# Mutating a minibinder against a bacterial Roadblock/LAMTOR2 protein

The target was a bacterial Roadblock/LAMTOR2 domain-containing protein.

Target sequence: MEQLQERLNDAIGRVMGAVAAGVVGIDGIPVAEFKKEEAELDLSIAEAELASIVAEARRLALDAKGGDFEEVFVRAKELTLVARMVNADYFVFILLGGELQNLGLARFELKKLSQDVNSLLS

Starting binder sequence: GRTVEIYEDEDDNTFAVVISDDNNTALASIQGKAKDKKEREEAKKILKEVLEELEEGKISKKEAKEKAEKKLSKYPDVKLKPYFSEKYKDQ

The predicted pose of the binder on its target:
């Protein structure tokens, strides 16, 4: 648990623009989370909504015969969301806001984070 | 082995240069906005130079950050922020 939060914090520190992040069960319940104090985000609502998005993306991947769902990106006018599966039970996400929203770097850090979290949970 | 990667995002003109180890763990990076390739390549060059000095023990992590920030200050229109891994000593 403490190590999960530490790895999450380390990943966030390497990505400028990260306003929220988390290690979240597929039921929408976080085991580690971060939100910038000044962010106007209700983190628990966002995590529940993201779990719903992940569930639908997993269903689509299965129905389309694409295999296991791996990651989803949402680019909106003011923010970028990246989410990636850890294993069958957990996913990780980073939400970017502000002027520095580099999708590629966020994906790089989330891929590494997912591997680290998977190792810590096994 | 070391890997150097540049991530350019044309939608909001951001970039990141990352130097990572064999486990894809970031050792050092620079993030910011740059309007042209010259500034991105200079950021990459600065990061490689400073990281080499840090790895050779010639400077501390604190000195590496200060040196990178000083060299990057030549690009005032670009918000560039250096990062160096916590594995390196501060002093």
């Amino acid at each position: 648990m403490e190590q999960l939060q530490e790895r999450l914090n380390d990943a966030i520190g390497r990505v400028m623009g990260a306003v929220a992040a988390g290690v979240v069960g597929i039921d929408g319940i976080p085991v580690a989370e971060f939100k910038k104090e000044e962010a106007e985000l209700d983190l628990s609502i966002a995590e529940a909504e993201l779990a719903s998005i992940v569930a639908e993306a997993r269903r689509l991947a299965l129905d389309a015969k694409g295999g296991d769902f791996e990651e989803v990106f949402v680019r909106a006018k003011e923010l970028t969301l990246v989410a990636r599966m850890v294993n069958a039970d957990y996913f990780v996400f980073i939400l970017l806001g502000g002027e520095l929203q580099n999708l590629g770097l966020a994906r790089f850090e989330l891929k590494k984070l997912s591997q680290d979290v998977n190792s810590l949970l096994s | 082995g070391r890997t150097v990667e540049i991530y350019e995002d044309e939608d909001d003109n951001t970039f990141a240069v990352v130097i990572s180890d064999d486990n894809n763990t970031a050792l050092a990076s620079i993030q910011g906005k740059a309007k042209d390739k010259k500034e991105r390549e200079e950021a990459k060059k600065i990061l490689k130079e400073v990281l080499e000095e840090l790895e050779e023990g010639k400077i501390s992590k604190k000195e590496a950050k200060e040196k990178a920030e000083k060299k990057l200050s030549k690009y005032p229109d670009v918000k560039l922020k250096p990062y160096f891994s916590e594995k390196y000593k501060d002093q």

All structures and effects on binding described here were computed predictions, not measured results.

## 1. N24S and Y83R

The first mutant, N24S with Y83R, was predicted to be a far worse binder than the starting design. In the binder, Tyr83 had rested against the target's Arg14, while Asn24 had only grazed the target's Phe108 and Lys112. The mutant had no reliable docking position. Replacing an aromatic ring with a positive charge beside an arginine may have caused repulsion, though the two mutations were not separated. The starting design remained the incumbent, the best so far.

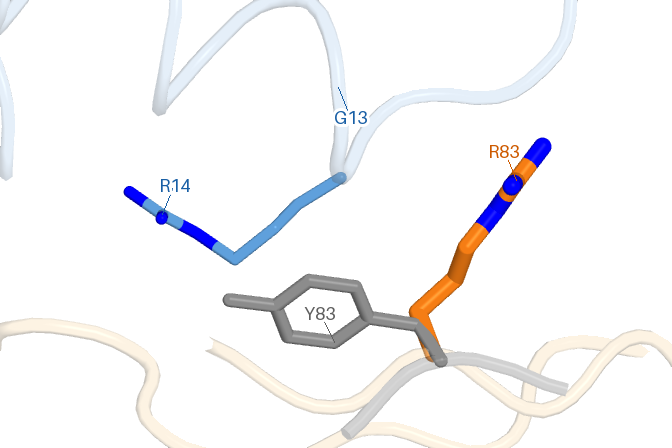
Y83R near the target's Gly13 and Arg14, with the old side chain in gray, the new one in orange and target residues in blue. Only one of the repeated predictions is pictured each time, with dashes for its possible hydrogen bonds; a bond that most other predictions lack is treated as absent in the text.

## 2. Y7D and K33R

With Y7D and K33R, the binder was expected to bind far less avidly. Its Tyr7, on the first strand, had made a backbone hydrogen bond to the target's Asn102 and covered Gly104 and Phe108. Its Lys33 had lain against the target's Glu99 and Leu100. No convincing complex emerged after the swap. Aspartate seems a poor substitute for a ring on a nonpolar surface, but the bulkier arginine could also have contributed.

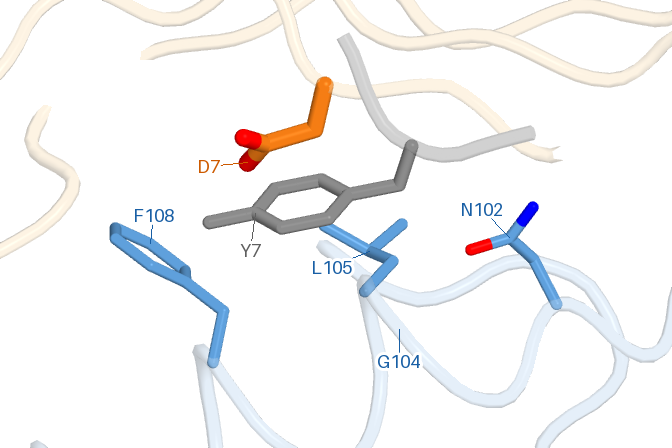
Y7D, with the mutant laid onto the earlier design's pose, beside the target's Asn102, Gly104, Leu105 and Phe108.

## 3. N24R

What N24R produced was much weaker predicted binding. The binder's Asn24, in a loop, had only brushed the target's Phe108 and Lys112, yet the mutant could not be placed with confidence. Perhaps a long, positive side chain was unwelcome so near that lysine.

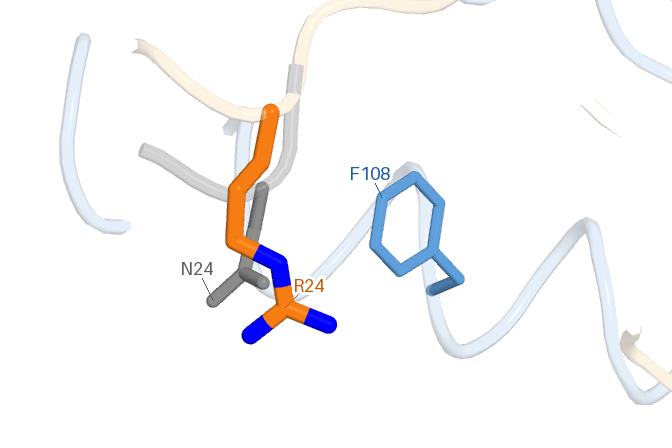
N24R beside the target's Phe108.

## 4. K33E

When K33E was applied, predicted binding went down sharply. The binder's Lys33 had leaned on the target's Glu99 and Leu100, and with glutamate there the docking became uncertain. The charge reversal plausibly set two acidic side chains against each other.

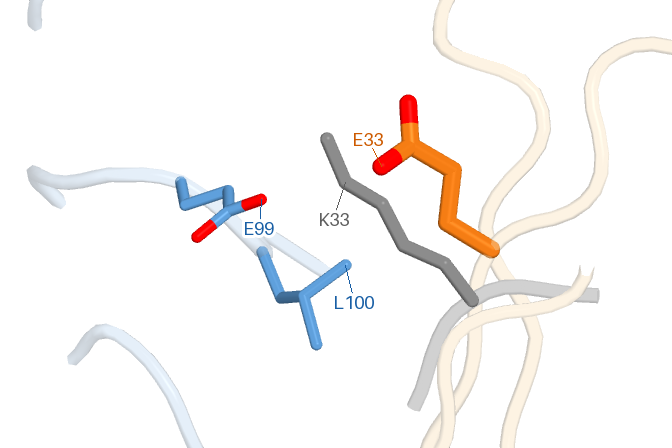
K33E beside the target's Glu99 and Leu100.

## 5. I30L and A34I

Compared with the incumbent, I30L and A34I produced tighter predicted binding, and both were carried forward. Neither position, one in the third strand and one in a loop, touched the target consistently before or after.

The contacts changed elsewhere. The binder's Glu8 gained a backbone-to-backbone hydrogen bond with the target's Gly104, and its Asp9 settled against the target's Gln101 and Asn102. Meanwhile, binder residues Thr14, Val18 and Lys33 lost, respectively, a hydrogen bond to the target's Asn102, packing on Phe108 and packing on Glu99. Altered packing within the binder may have shifted how its strands met the target, though neither mutation could be credited alone.

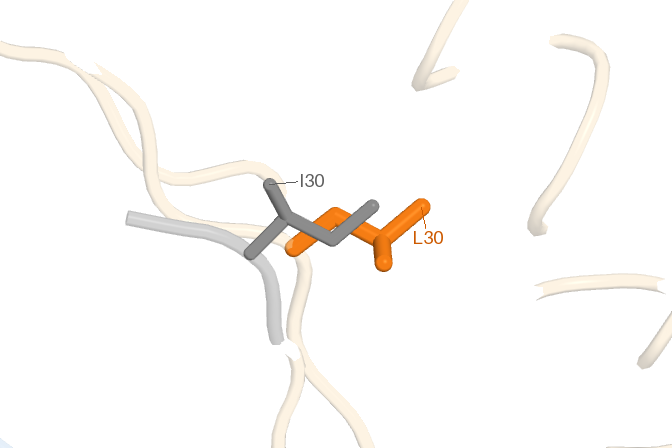
I30L, with no target residue close enough to be drawn.

## 6. G32A

G32A was predicted to be a roughly neutral change and was not kept. Glycine and alanine alike made only glancing contact with the target's Met16, so the added methyl group apparently found little to do.

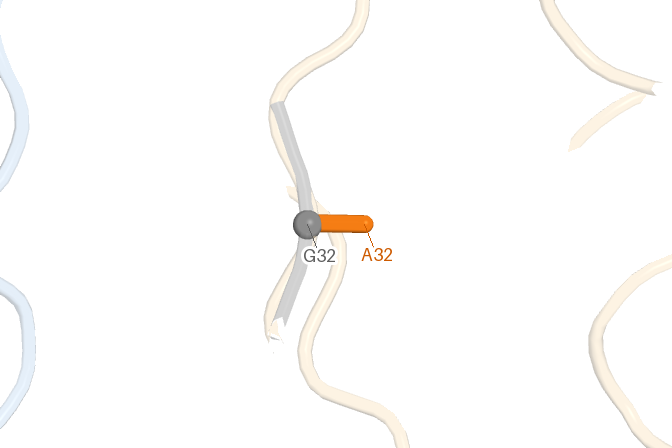
G32A, with no target residue near enough to show.

## 7. A16H and N23Q

With A16H and N23Q, the binder was expected to hold the target far less avidly. Its Ala16, on the second strand, had sat against the target's Leu105, and the backbone of its Asn23 had hydrogen-bonded to the target's Lys112. The mutant found no dependable binding position. Histidine may have been too large and polar for the alanine's place, although it was not tested alone.

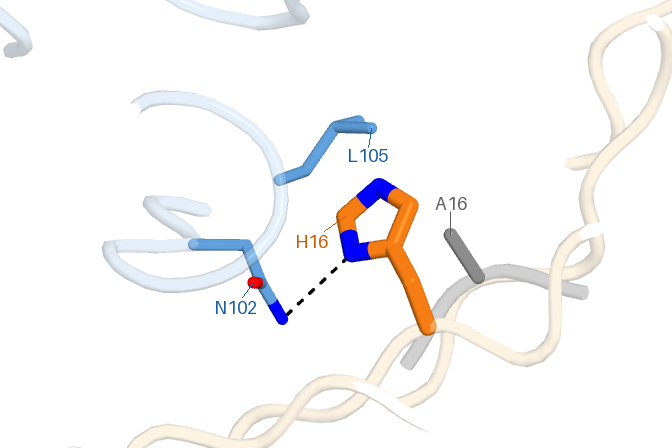
A16H beside the target's Asn102 and Leu105.

## 8. E55K

What E55K produced was tighter modelled binding, making this mutant the incumbent. The position lay in the binder's first helix and had no lasting target contact with either side chain. The contacts did not explain the gain.

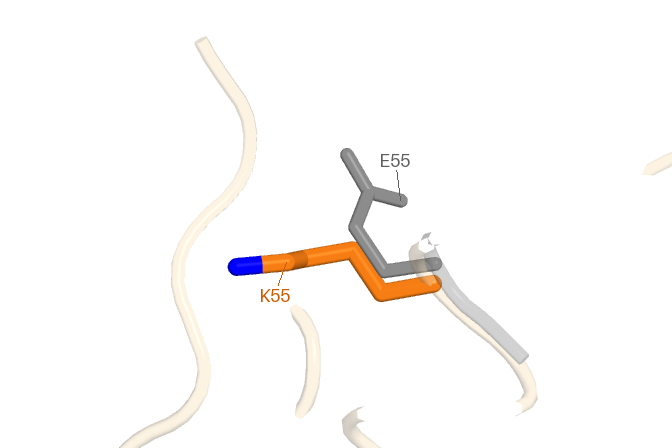
E55K, with no target residue close enough to appear.

## 9. D9R and K33I

When D9R and K33I were applied, computed binding dropped steeply. The binder's Asp9 had formed a salt bridge with the target's Arg75, nestled against Gln101, Asn102 and Leu103, and hydrogen-bonded to the Leu103 backbone. The binder's Lys33 had bonded to the backbone of the target's Glu99 and touched Leu100. No trustworthy arrangement remained. Either mutation could have done harm, since arginine reverses a paired charge and isoleucine's side chain cannot donate a hydrogen bond.

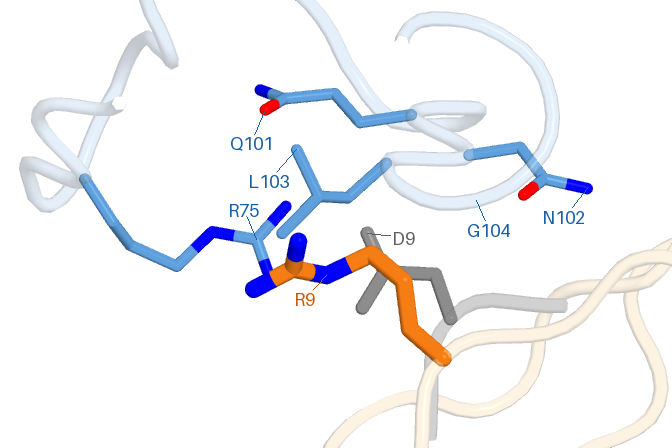
D9R, with the mutant laid onto the earlier design's pose, beside the target's Arg75 and Gln101 through Gly104.

## 10. A16S and K81F

Against the incumbent, A16S and K81F gave far looser predicted binding. The binder's Ala16 had packed against the target's Leu105, while its Lys81 had just reached the target's Met16. The mutant's placement was unresolved. Serine, like histidine earlier, put a polar group beside a leucine, but both came with a second mutation, so the blame stayed uncertain.

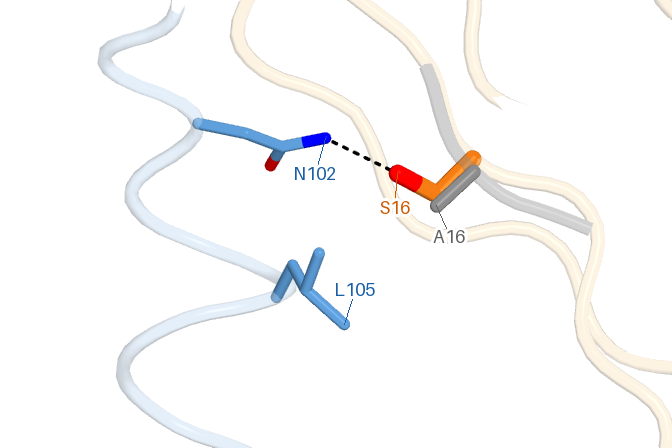
A16S beside the target's Asn102 and Leu105.

## 11. Y7F

Y7F made for a worse binder in the prediction. Phenylalanine kept the backbone hydrogen bond to the target's Asn102 and the packing on Gly104, Leu105 and Phe108. The tyrosine hydroxyl therefore seemed to matter, for reasons the contacts did not reveal.

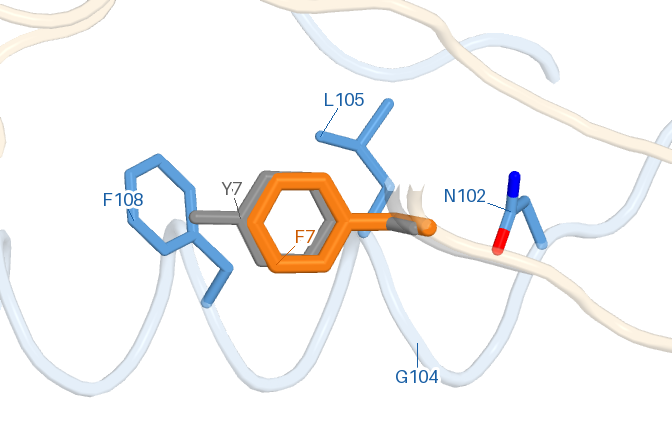
Y7F beside the target's Asn102, Gly104, Leu105 and Phe108.

## 12. D9R

With D9R alone, the binder was expected to bind far less avidly. The salt bridge to the target's Arg75 and the hydrogen bond to its Leu103 backbone gave way to an ill-defined complex. This mutation was thus damaging even without K33I, probably because it faced one arginine with another and removed a hydrogen bond acceptor.

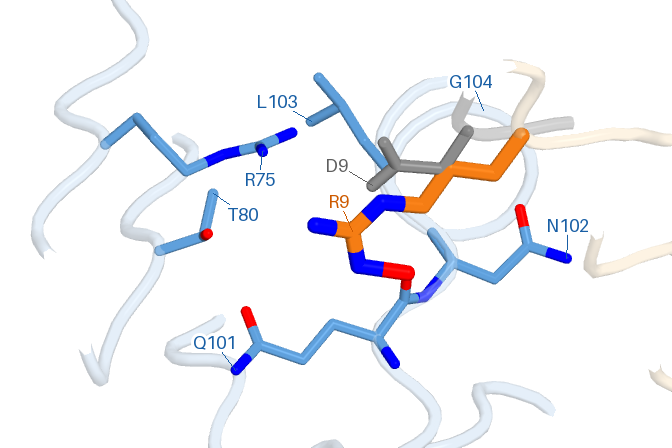
D9R among the target's Arg75, Thr80 and Gln101 through Gly104.

## 13. D12N

What D12N produced was tighter predicted binding, and it was carried forward. This binder loop residue lay against the target's Gln101 both before and after, so the contacts offered no clear reason. Removing a negative charge in the neighborhood of the target's Glu99 may have helped.

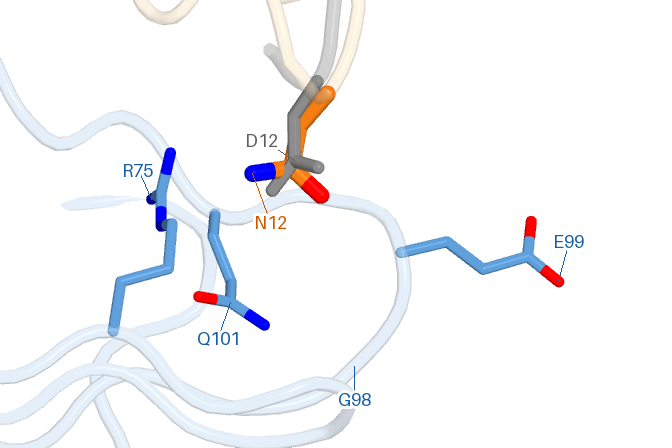
D12N near the target's Arg75, Gly98, Glu99 and Gln101.

## 14. E8D and N23S

When E8D and N23S were applied, computed binding stayed about flat, and the incumbent stood. Binder position 8 kept its hydrogen bond with the target's Gly104, as did position 23 with the target's Lys112. Both bonds used the binder's backbone, which likely explained the tolerance for these side chains.

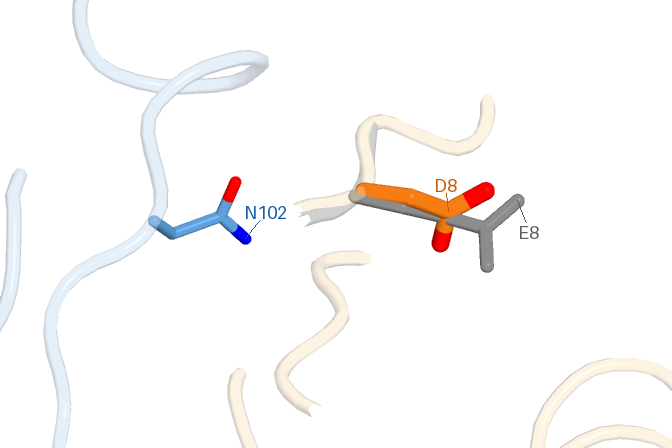
E8D beside the target's Asn102.

## 15. E8N, N12Y and N23D

Compared with the incumbent, E8N, N12Y and N23D produced tighter predicted binding, and all three were kept. Binder positions 8 and 23 retained their backbone hydrogen bonds. Where Asn12 had touched only the target's Gln101, Tyr12 spread across the target's Arg75, Glu99 and Gln101, hydrogen-bonding to Gln101 and the Lys77 backbone. Elsewhere, the binder's Thr14 lost its packing on the target's Asn102, and its Lys79 lost a salt bridge with the target's Glu99.

Tyrosine's broad ring and polar tip offered the most visible explanation, but no mutant isolated their contribution.

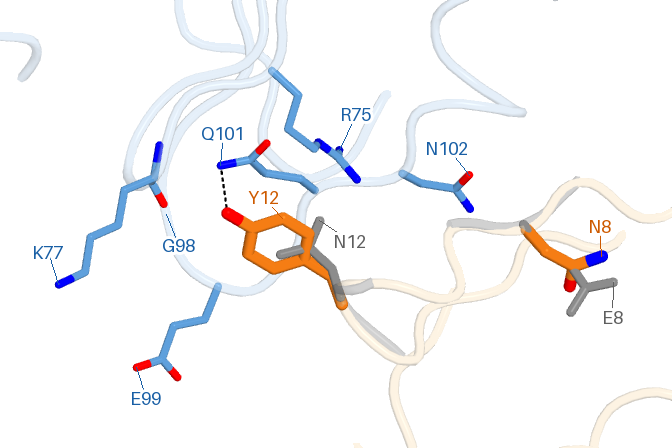
N12Y and E8N near the target's Arg75, Lys77, Glu99, Gln101 and Asn102.

## 16. N8Q

N8Q was predicted to be about neutral and was left behind. Glutamine made the same backbone-to-backbone hydrogen bond with the target's Gly104 as asparagine had, again suggesting that this side chain mattered little.

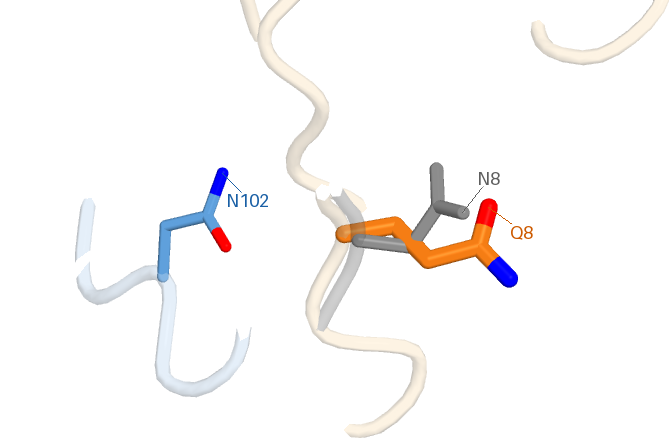
N8Q beside the target's Asn102.

## The final design

The best design was mutant 15, predicted to bind far better than the start and modelled with a confident interface. It carried E8N, D12Y (by way of asparagine), N23D, I30L, A34I and E55K.

Final binder sequence: GRTVEIYNDEDYNTFAVVISDDDNTALASLQGKIKDKKEREEAKKILKEVLEELKEGKISKKEAKEKAEKKLSKYPDVKLKPYFSEKYKDQ

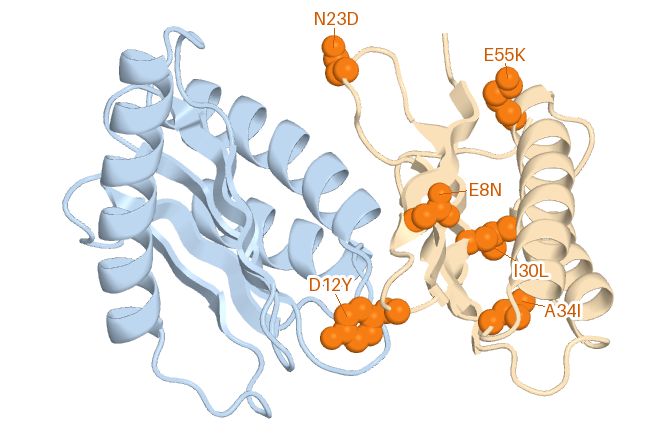
The final complex, with the target in pale blue, the binder in pale orange and side chains that differ from the start as orange spheres.

## What this target wants from a binder

The predictions favored a first strand whose backbone, at positions 7 and 8, hydrogen-bonded to the target's Asn102 and Gly104. Tyrosine did best of the residues tried at 7, covering the target's Leu105 and Phe108. The binder's acidic Asp9 and Asp11 paired with the target's Arg75, while position 12 did better uncharged, with tyrosine reaching the most partners.

The favored design also kept a small, nonpolar Ala16 against the target's Leu105 and a positive Lys33 by the target's Glu99 and Leu100. Its Gln31, Lys81 and Tyr83 supplied hydrogen bonds and packing along the target's Gly13 to Met16 stretch, and its Thr14 and Thr25 bonded to the target's Gln101 backbone and Lys112, respectively. None of those five was varied alone.

Binder positions 8 and 23 worked through their backbones and accepted several polar side chains, and some gains came from positions with no steady target contact. The clearest things to avoid were charge reversal at binder positions 9 or 33, arginine at 24 and loss of the Tyr7 hydroxyl. Polar residues at 16 also looked unfavorable, though that evidence came only from double mutants.